Biochemist: The target is a response regulator transcription factor from Legionella: MKKIKLYIVDDNEAICDALFLLLNSVYKDQLELKIFNHPAHFLQQYSPEWDGCLIVDMNIPSMSGLELVQEIKSNPCKLKIFMMSGSAKESIINTQLNYGIDEFIEKPFKTDLFLEKITNLI

The starting binder is a nanobody, numbered sequentially along its chain: ELQLVESGGGLVQAGGSLTVSCAASGRTISDFIMGWSRQAPGKERELVAVIFDDGITAYADTVKGRFTISRDNAKNTLYLQMNSLKPEDTAMYYCAALDLADGLELYWGQGTQVTVSG

Predicted complex (target, then binder):
């Protein structure tokens, strides 16, 4: 059975809870989902051998999503990177190209587009 | 400023039904991800139902098939229809609104108590 491996890093517990319900309803038994409300907790567990999709919020007070991605990309990385931002600007799109960010979505987003982008990455 | 006021809680027998409502003012709820969370004594708050701004819904496994979240944008009101209620559904029920734009603001109501006896 093919597992869909998703990792979410976002300090906003409400969005994480909403996405947890959404993703489990869509992917059901195929889903392996890990949620981290702090980038440090993600980094403590992260291994370069992890594959799947990392969904990361750009705006995390302790360490931005971009800083997190820069940290894990300092070595070869198997994760597909899906960045979310509530106030993305054109400069963030240029950063996406420079840091190997595979997908980007600006908040607020349509749920079907969010799911479509995940499906295209996995 | 968005304000959320829950109503419709009360005492109901196991197996019964109840609808709780959340009236919003100040802003239009169509701009938010809306949800219902509950908190039983001594437990952490649990998101049980969510409706996204495009109308897609999702539910916690503990309530799936029994609860239905809906909204009426014209009345600026969120609803939770609860059927086949169980004693473990006893909790304070809170309406929540999450603004994904600018600042990621989270709004809560005061809560309405649902008590399921028997």
């Amino acid at each position: 059975m093919k597992k869909i491996k998703l990792y979410i890093v976002d300090d906003n517990e409400a969005i994480c809870d909403a996405l947890f319900l959404l993703l489990n309803s869509v992917y059901k038994d195929q889903l392996e989902l890990k949620i981290f409300n702090h980038p440090a907790h993600f980094l403590q567990q992260y291994s370069p051998e992890w594959d799947g999709c990392l969904i990361v919020d750009m705006n995390i007070p302790s360490m931005s999503g971009l800083e997190l991605v820069q940290e894990i990309k300092s070595n070869p990385c198997k994760l597909k990177i899906f960045m979310m931002s509530g106030s993305a600007k054109e400069s963030i799109i240029n950063t996406q190209l420079n840091y190997g960010i595979d997908e980007f979505i600006e908040k607020p987003f349509k749920t079907d587009l969010f799911l479509e982008k995940i499906t295209n990455l996995i | 400023e968005l304000q959320l006021v829950e109503s419709g809680g009360g005492l109901v027998q196991a197996g019964g039904s109840l609808t709780v409502s959340c009236a919003a003012s100040g802003r239009t709820i169509s701009d938010f991800i809306m949800g219902w969370s509950r908190q039983a004594p001594g437990k952490e708050r649990e998101l049980v139902a969510v409706i996204f701004d495009d109308g897609i819904t999702a539910y916690a496994d503990t309530v799936k098939g029994r609860f239905t979240i809906s909204r009426d944008n014209a009345k600026n009101t969120l609803y939770l229809q609860m059927n086949s209620l169980k004693p473990e559904d006893t909790a304070m029920y809170y309406c929540a609104a999450l603004d994904l734009a600018d600042g990621l603001e989270l709004y809560w109501g005061q809560g309405t108590q649902v008590t399921v006896s028997g």

Where do they meet?

Structural biologist: All structures and outcomes here are computed predictions, not measurements. The nanobody covers a largely hydrophobic helical surface and a neighbouring loop. Its framework Leu47 and CDR2 lie against target Asp17, Ala18, Leu21, Leu22 and Thr111, while CDR3 reaches Ala14, Ile15 and the loop residues Lys107, Pro108 and Phe109.

Biochemist: What happens on changing binder alanine 101 to glycine?

Structural biologist: Predicted binding is essentially unchanged. This CDR3 alanine only grazes target Lys107 and Pro108, and glycine makes no lasting contact, so the methyl group seems to contribute little. Alanine stays.

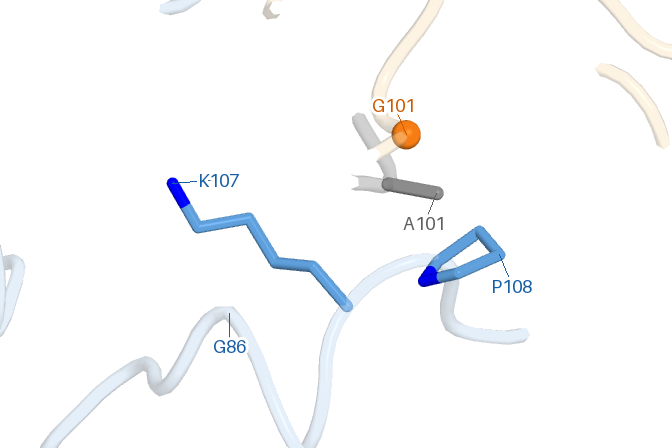
Alanine 101 to glycine, with the old side chain in gray, the new residue in orange and target Gly86, Lys107 and Pro108 in blue. Throughout, dashed lines are the polar contacts of just the one model drawn; the discussion ignores those that don't recur across predictions.

Biochemist: And phenylalanine 52 to glutamine, in CDR2?

Structural biologist: Predicted affinity falls sharply. The ring rests on target Ala18 and Leu22, a nonpolar patch that probably suits an amide poorly. The variant cannot be placed reliably on the target, so its contacts are unknown. Phe52 is kept.

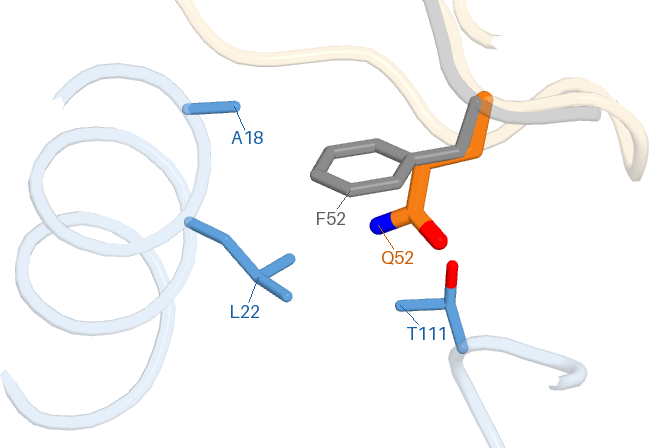
Phenylalanine 52 to glutamine, overlaid on the earlier design's pose, with target Ala18, Leu22 and Thr111.

Biochemist: What about alanine 58 to valine together with leucine 100 to arginine?

Structural biologist: Predicted binding is much weaker, and neither is kept. Binder Ala58 sits against target Leu21, and binder Leu100 against Ile15, Pro108 and Phe109. The variant has no dependable modelled arrangement. Valine might crowd its neighbours, or arginine might bring charge onto a hydrophobic patch, but their effects cannot be separated.

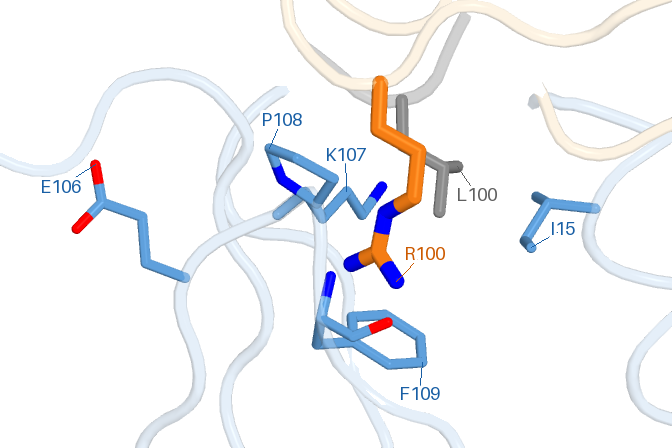
Leucine 100 to arginine, overlaid on the earlier design's pose, with target Ile15, Lys107, Pro108 and Phe109.

Biochemist: And leucine 100 to phenylalanine?

Structural biologist: Predicted affinity rises, making this the best design so far. The ring lies against target Ile15 and Pro108, whereas leucine also reaches Phe109. A larger hydrophobic group may fit this version of CDR3 better, though the contacts alone do not explain the gain.

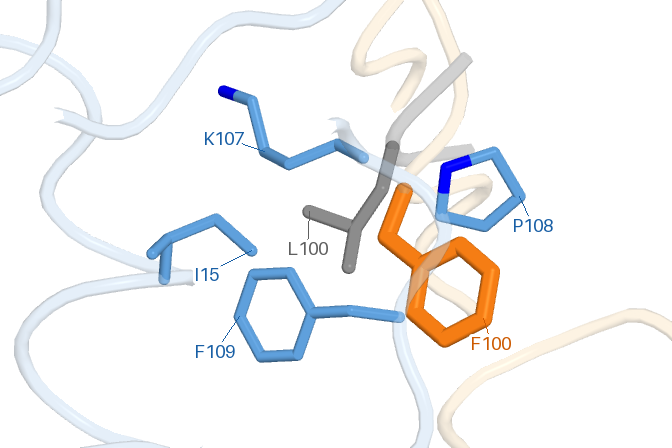
Leucine 100 to phenylalanine, with target Ile15, Lys107, Pro108 and Phe109.

Biochemist: How does leucine 104 to glycine fare on that design?

Structural biologist: Predicted binding is improved, and the substitution carries forward. Leucine only brushes target Asn12 and Lys107 here, while glycine forms a backbone hydrogen bond to Asn12. Shedding the side chain may let CDR3 bend or approach more closely.

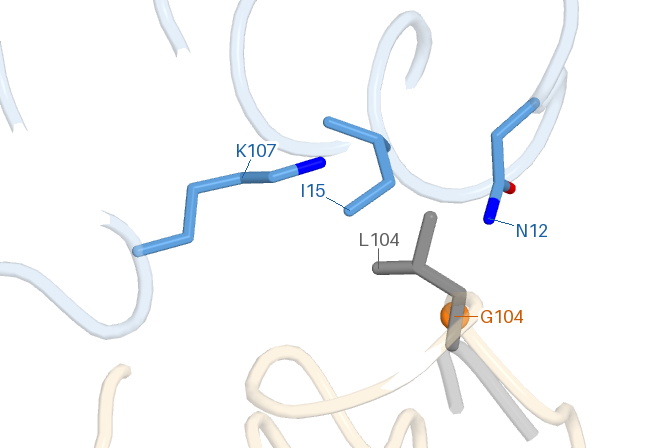
Leucine 104 to glycine, with target Asn12, Ile15 and Lys107.

Biochemist: What about leucine 106 to asparagine?

Structural biologist: Predicted binding is stronger, so this becomes the best design so far. Leucine's nonpolar contact with target Ala14 gives way to a hydrogen bond with Asn12, a natural partner for an amide. Binder Gly104 loses its own bond to Asn12, but Leu47 gains contact with target Ala18, and Phe100 reaches target Met84 and hydrogen bonds through its backbone to Lys107. The benefit may come partly from this wider adjustment.

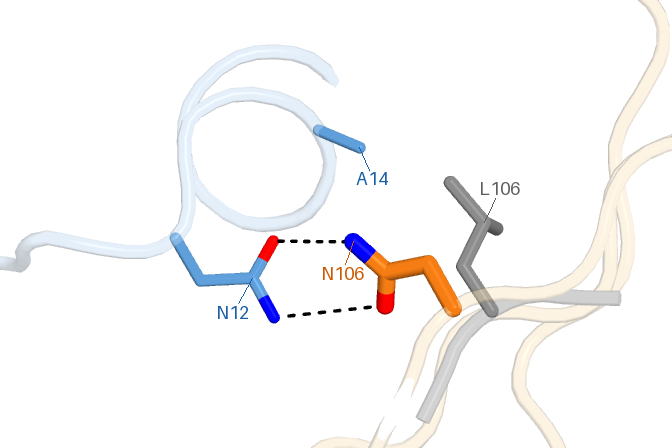
Leucine 106 to asparagine, with target Asn12 and Ala14.

Biochemist: And phenylalanine 52 to asparagine?

Structural biologist: Predicted binding is greatly reduced, so Phe52 stays. The ring now spans target Ala18, Leu22 and Thr111, and asparagine misses Ala18. Nearby, binder Asp54 loses its hydrogen bonds and packing with Thr111. Binder Val50 and Ala58 pick up contacts on the helix, apparently too little to compensate.

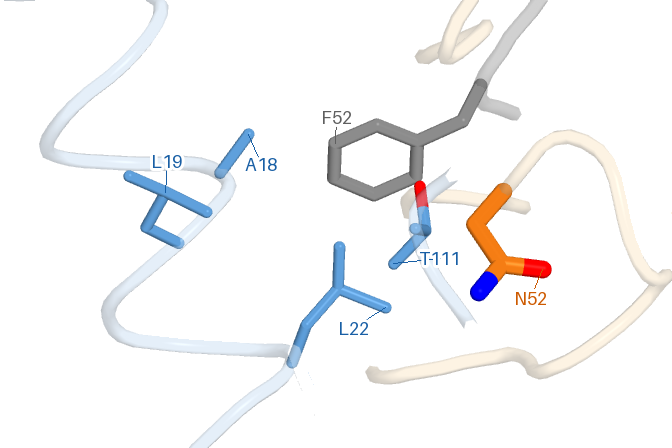
Phenylalanine 52 to asparagine, with target Ala18, Leu19, Leu22 and Thr111.

Biochemist: What does phenylalanine 52 to leucine do?

Structural biologist: Predicted affinity falls, though less steeply than with the amides, and Phe52 again stays. Leucine only skims target Leu22 and Thr111. Binder Val50 gains contact with target Ala18, but Asp54 no longer rests against target Thr111, nor Leu98 against Ile15. Hydrophobicity seems to help at position 52, with the ring's size and shape supplying something more.

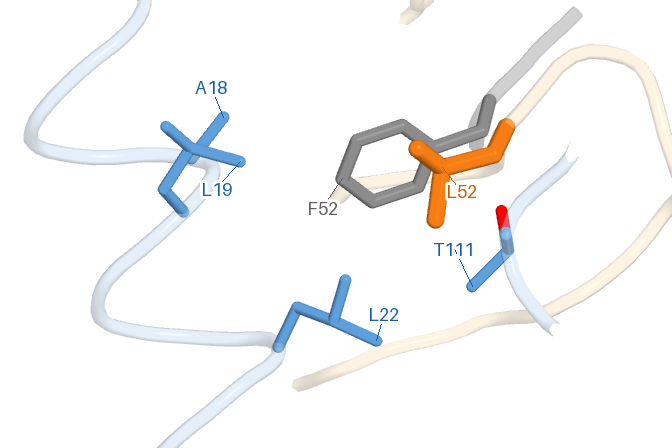
Phenylalanine 52 to leucine, with target Ala18, Leu19, Leu22 and Thr111.

Biochemist: How about aspartate 53 to glutamine with isoleucine 56 to alanine?

Structural biologist: Predicted affinity rises, and both join the best design so far. Gln53 lightly touches target Pro108, much as aspartate does, and Ala56 retains the contact with target Thr111. Binder Val50 also reaches target Ala18. Removing a charge or trimming bulk could help CDR2 settle, but neither substitution can be credited alone.

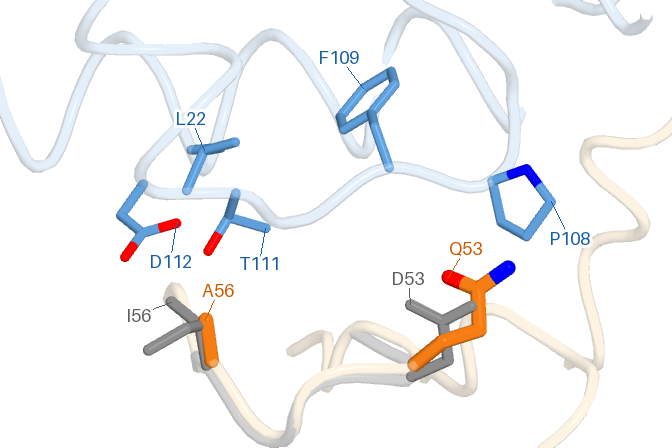
Aspartate 53 to glutamine and isoleucine 56 to alanine, with target Leu22, Pro108, Phe109 and Thr111.

Biochemist: And phenylalanine 100 to methionine with asparagine 106 to aspartate?

Structural biologist: Predicted binding is about the same, so neither is adopted. Methionine loses target Met84 but keeps Ile15, Lys107 and Phe109, along with the backbone hydrogen bond. Aspartate, like asparagine, hydrogen bonds to target Asn12. Each appears to preserve its position's main role.

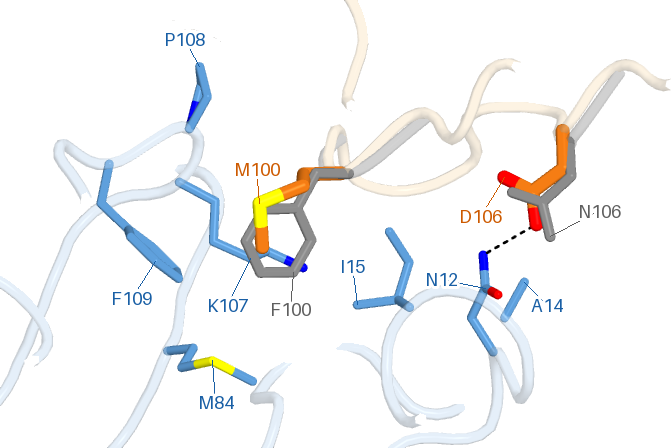
Phenylalanine 100 to methionine and asparagine 106 to aspartate, with target Asn12, Ile15, Met84, Lys107 and Phe109.

Biochemist: What about aspartate 99 to threonine with phenylalanine 100 to leucine?

Structural biologist: Predicted affinity holds level, and the pair is set aside. Binder Asp99 only grazes target Asn12 and Ile15, whereas threonine makes a backbone hydrogen bond to Asn12. Leucine keeps the ring's partners except Met84. Elsewhere, binder Leu98 loses target Ile15, and Asp102 loses its hydrogen bond to target Gly86. These changes may cancel, or each may matter little.

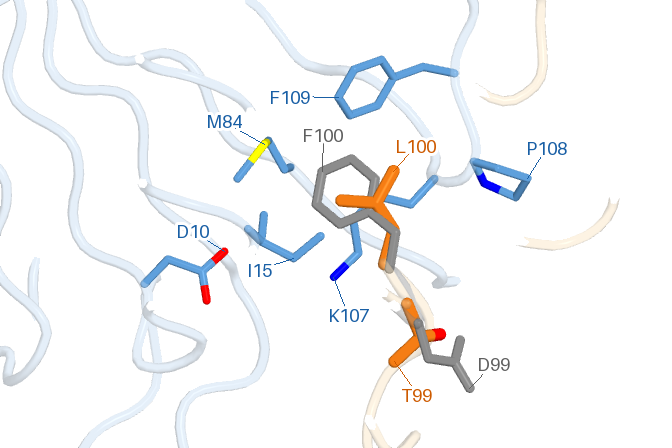
Aspartate 99 to threonine and phenylalanine 100 to leucine, with target Asp10, Ile15, Met84 and Lys107.

Biochemist: And aspartate 99 to glutamate with phenylalanine 100 to histidine?

Structural biologist: Predicted binding hardly changes, and neither carries forward. Glutamate finds no consistent partner, where aspartate's contacts are already faint. Histidine still lies against target Ile15, Lys107 and Phe109, without the Met84 contact or the backbone hydrogen bond. A more polar ring seems tolerable, at least in this pairing.

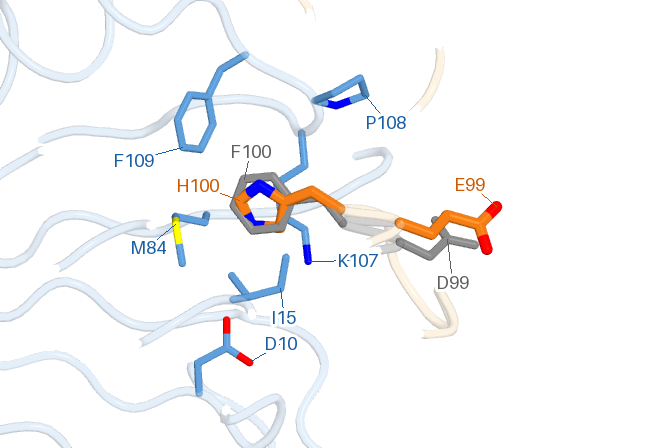
Aspartate 99 to glutamate and phenylalanine 100 to histidine, with target Asp10, Ile15, Lys107 and Phe109.

Biochemist: What does phenylalanine 100 to leucine do on its own?

Structural biologist: It leaves predicted binding about unchanged, and Phe100 stays. Leucine gives up target Met84 but holds Ile15, Phe109 and Lys107, including the backbone hydrogen bond. Phenylalanine's earlier advantage over leucine therefore seems to depend on context, fading once the other substitutions are present.

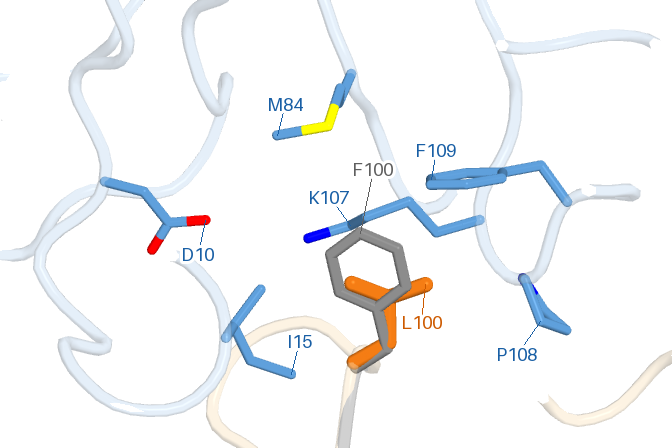
Phenylalanine 100 to leucine, with target Ile15, Met84, Lys107 and Phe109.

Biochemist: How does aspartate 54 to proline fare?

Structural biologist: Predicted binding is weaker, so aspartate is retained. It nestles against target Lys110 and Thr111, hydrogen bonding to both the backbone and side chain of Thr111. Proline's side chain cannot make those bonds and scarcely reaches either residue, while binder Val50 loses target Ala18. The bonds probably outweigh any repulsion between the aspartate and nearby target Asp112, though proline's rigidity may also hurt.

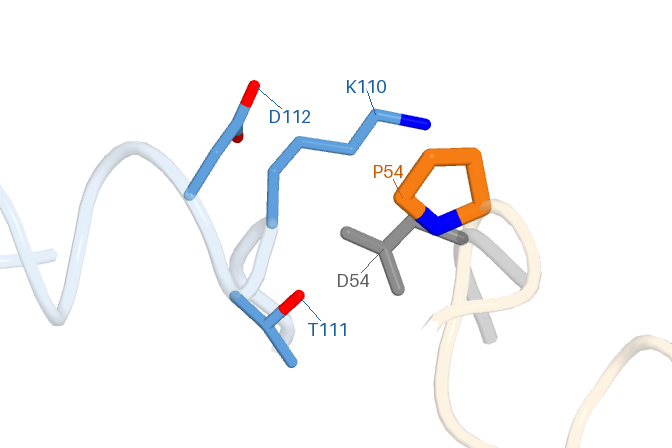
Aspartate 54 to proline, with target Lys110, Thr111 and Asp112.

Biochemist: And glutamine 53 to histidine?

Structural biologist: Predicted affinity is much the same, and Gln53 remains. Histidine sits more fully against target Pro108 than glutamine does, but that closer contact brings no evident benefit.

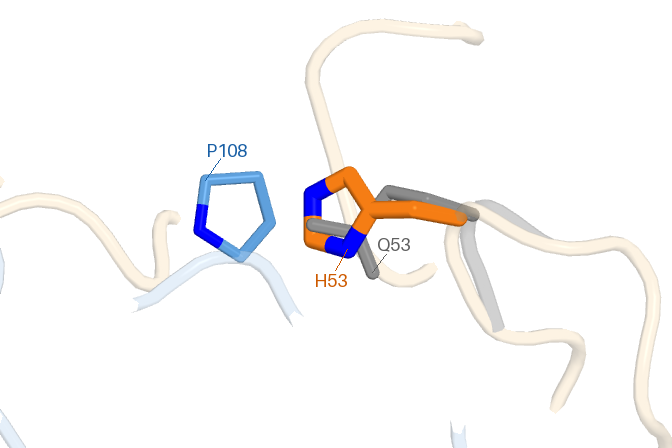
Glutamine 53 to histidine, with target Pro108.

Biochemist: What about aspartate 102 to glutamine?

Structural biologist: Predicted binding is effectively unchanged, so Asp102 stays. It forms a salt bridge with target Lys107, hydrogen bonds to the Gly86 backbone and touches Asn59, but also lies near the target's acidic Asp57 and Glu90. Glutamine simply rests against Asn59 and Gly86. Losing attraction and repulsion together plausibly balances out.

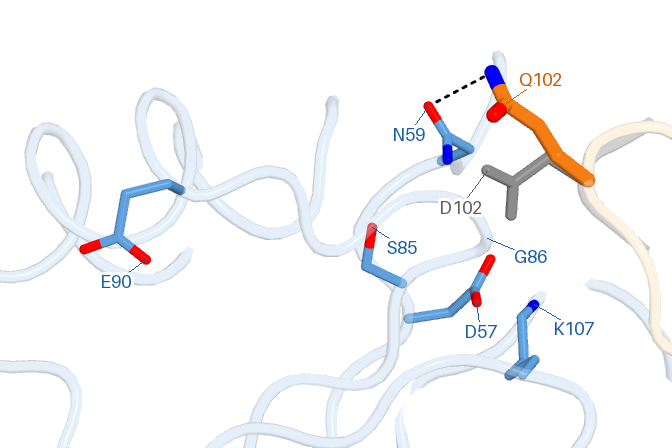
Aspartate 102 to glutamine, with target Asp57, Asn59, Gly86, Glu90 and Lys107.

Biochemist: Which design ranks best overall?

Structural biologist: The one combining aspartate 53 to glutamine, isoleucine 56 to alanine, leucine 100 to phenylalanine, leucine 104 to glycine and leucine 106 to asparagine. Its predicted binding is far stronger than the starting design's, and its interface is modelled with confidence. Its sequence is: ELQLVESGGGLVQAGGSLTVSCAASGRTISDFIMGWSRQAPGKERELVAVIFQDGATAYADTVKGRFTISRDNAKNTLYLQMNSLKPEDTAMYYCAALDFADGGENYWGQGTQVTVSG

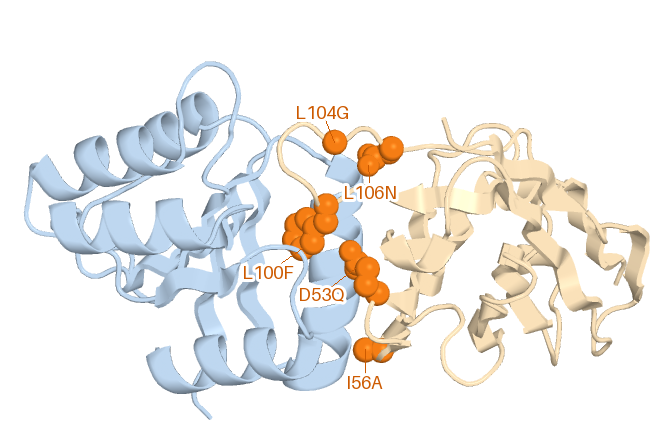
The whole final complex, with the target in pale blue, the binder in pale orange and side chains that differ from the start as orange spheres.

Biochemist: So what does this target want from a binder?

Structural biologist: The predictions favor hydrophobic cover for the target helix from Ala14 to Leu22, supplied by binder Leu47, Val50, Phe52, Ala58 and Leu98. The clearest preference is for phenylalanine at 52, beside an Asp54 that hydrogen bonds to target Thr111. Glutamine at 53 and alanine at 56 are favored as a pair.

In CDR3, they favor a sizeable uncharged side chain at 100 against target Ile15, Lys107 and Phe109, with leucine matching phenylalanine in the final setting. They also favor glycine at 104 and a hydrogen bonding partner for target Asn12 at 106. Binder positions 99, 101 and 102 tolerate the substitutions tried.

The changes to avoid are polar or smaller side chains at 52, proline at 54, and the combination of valine at 58 with arginine at 100.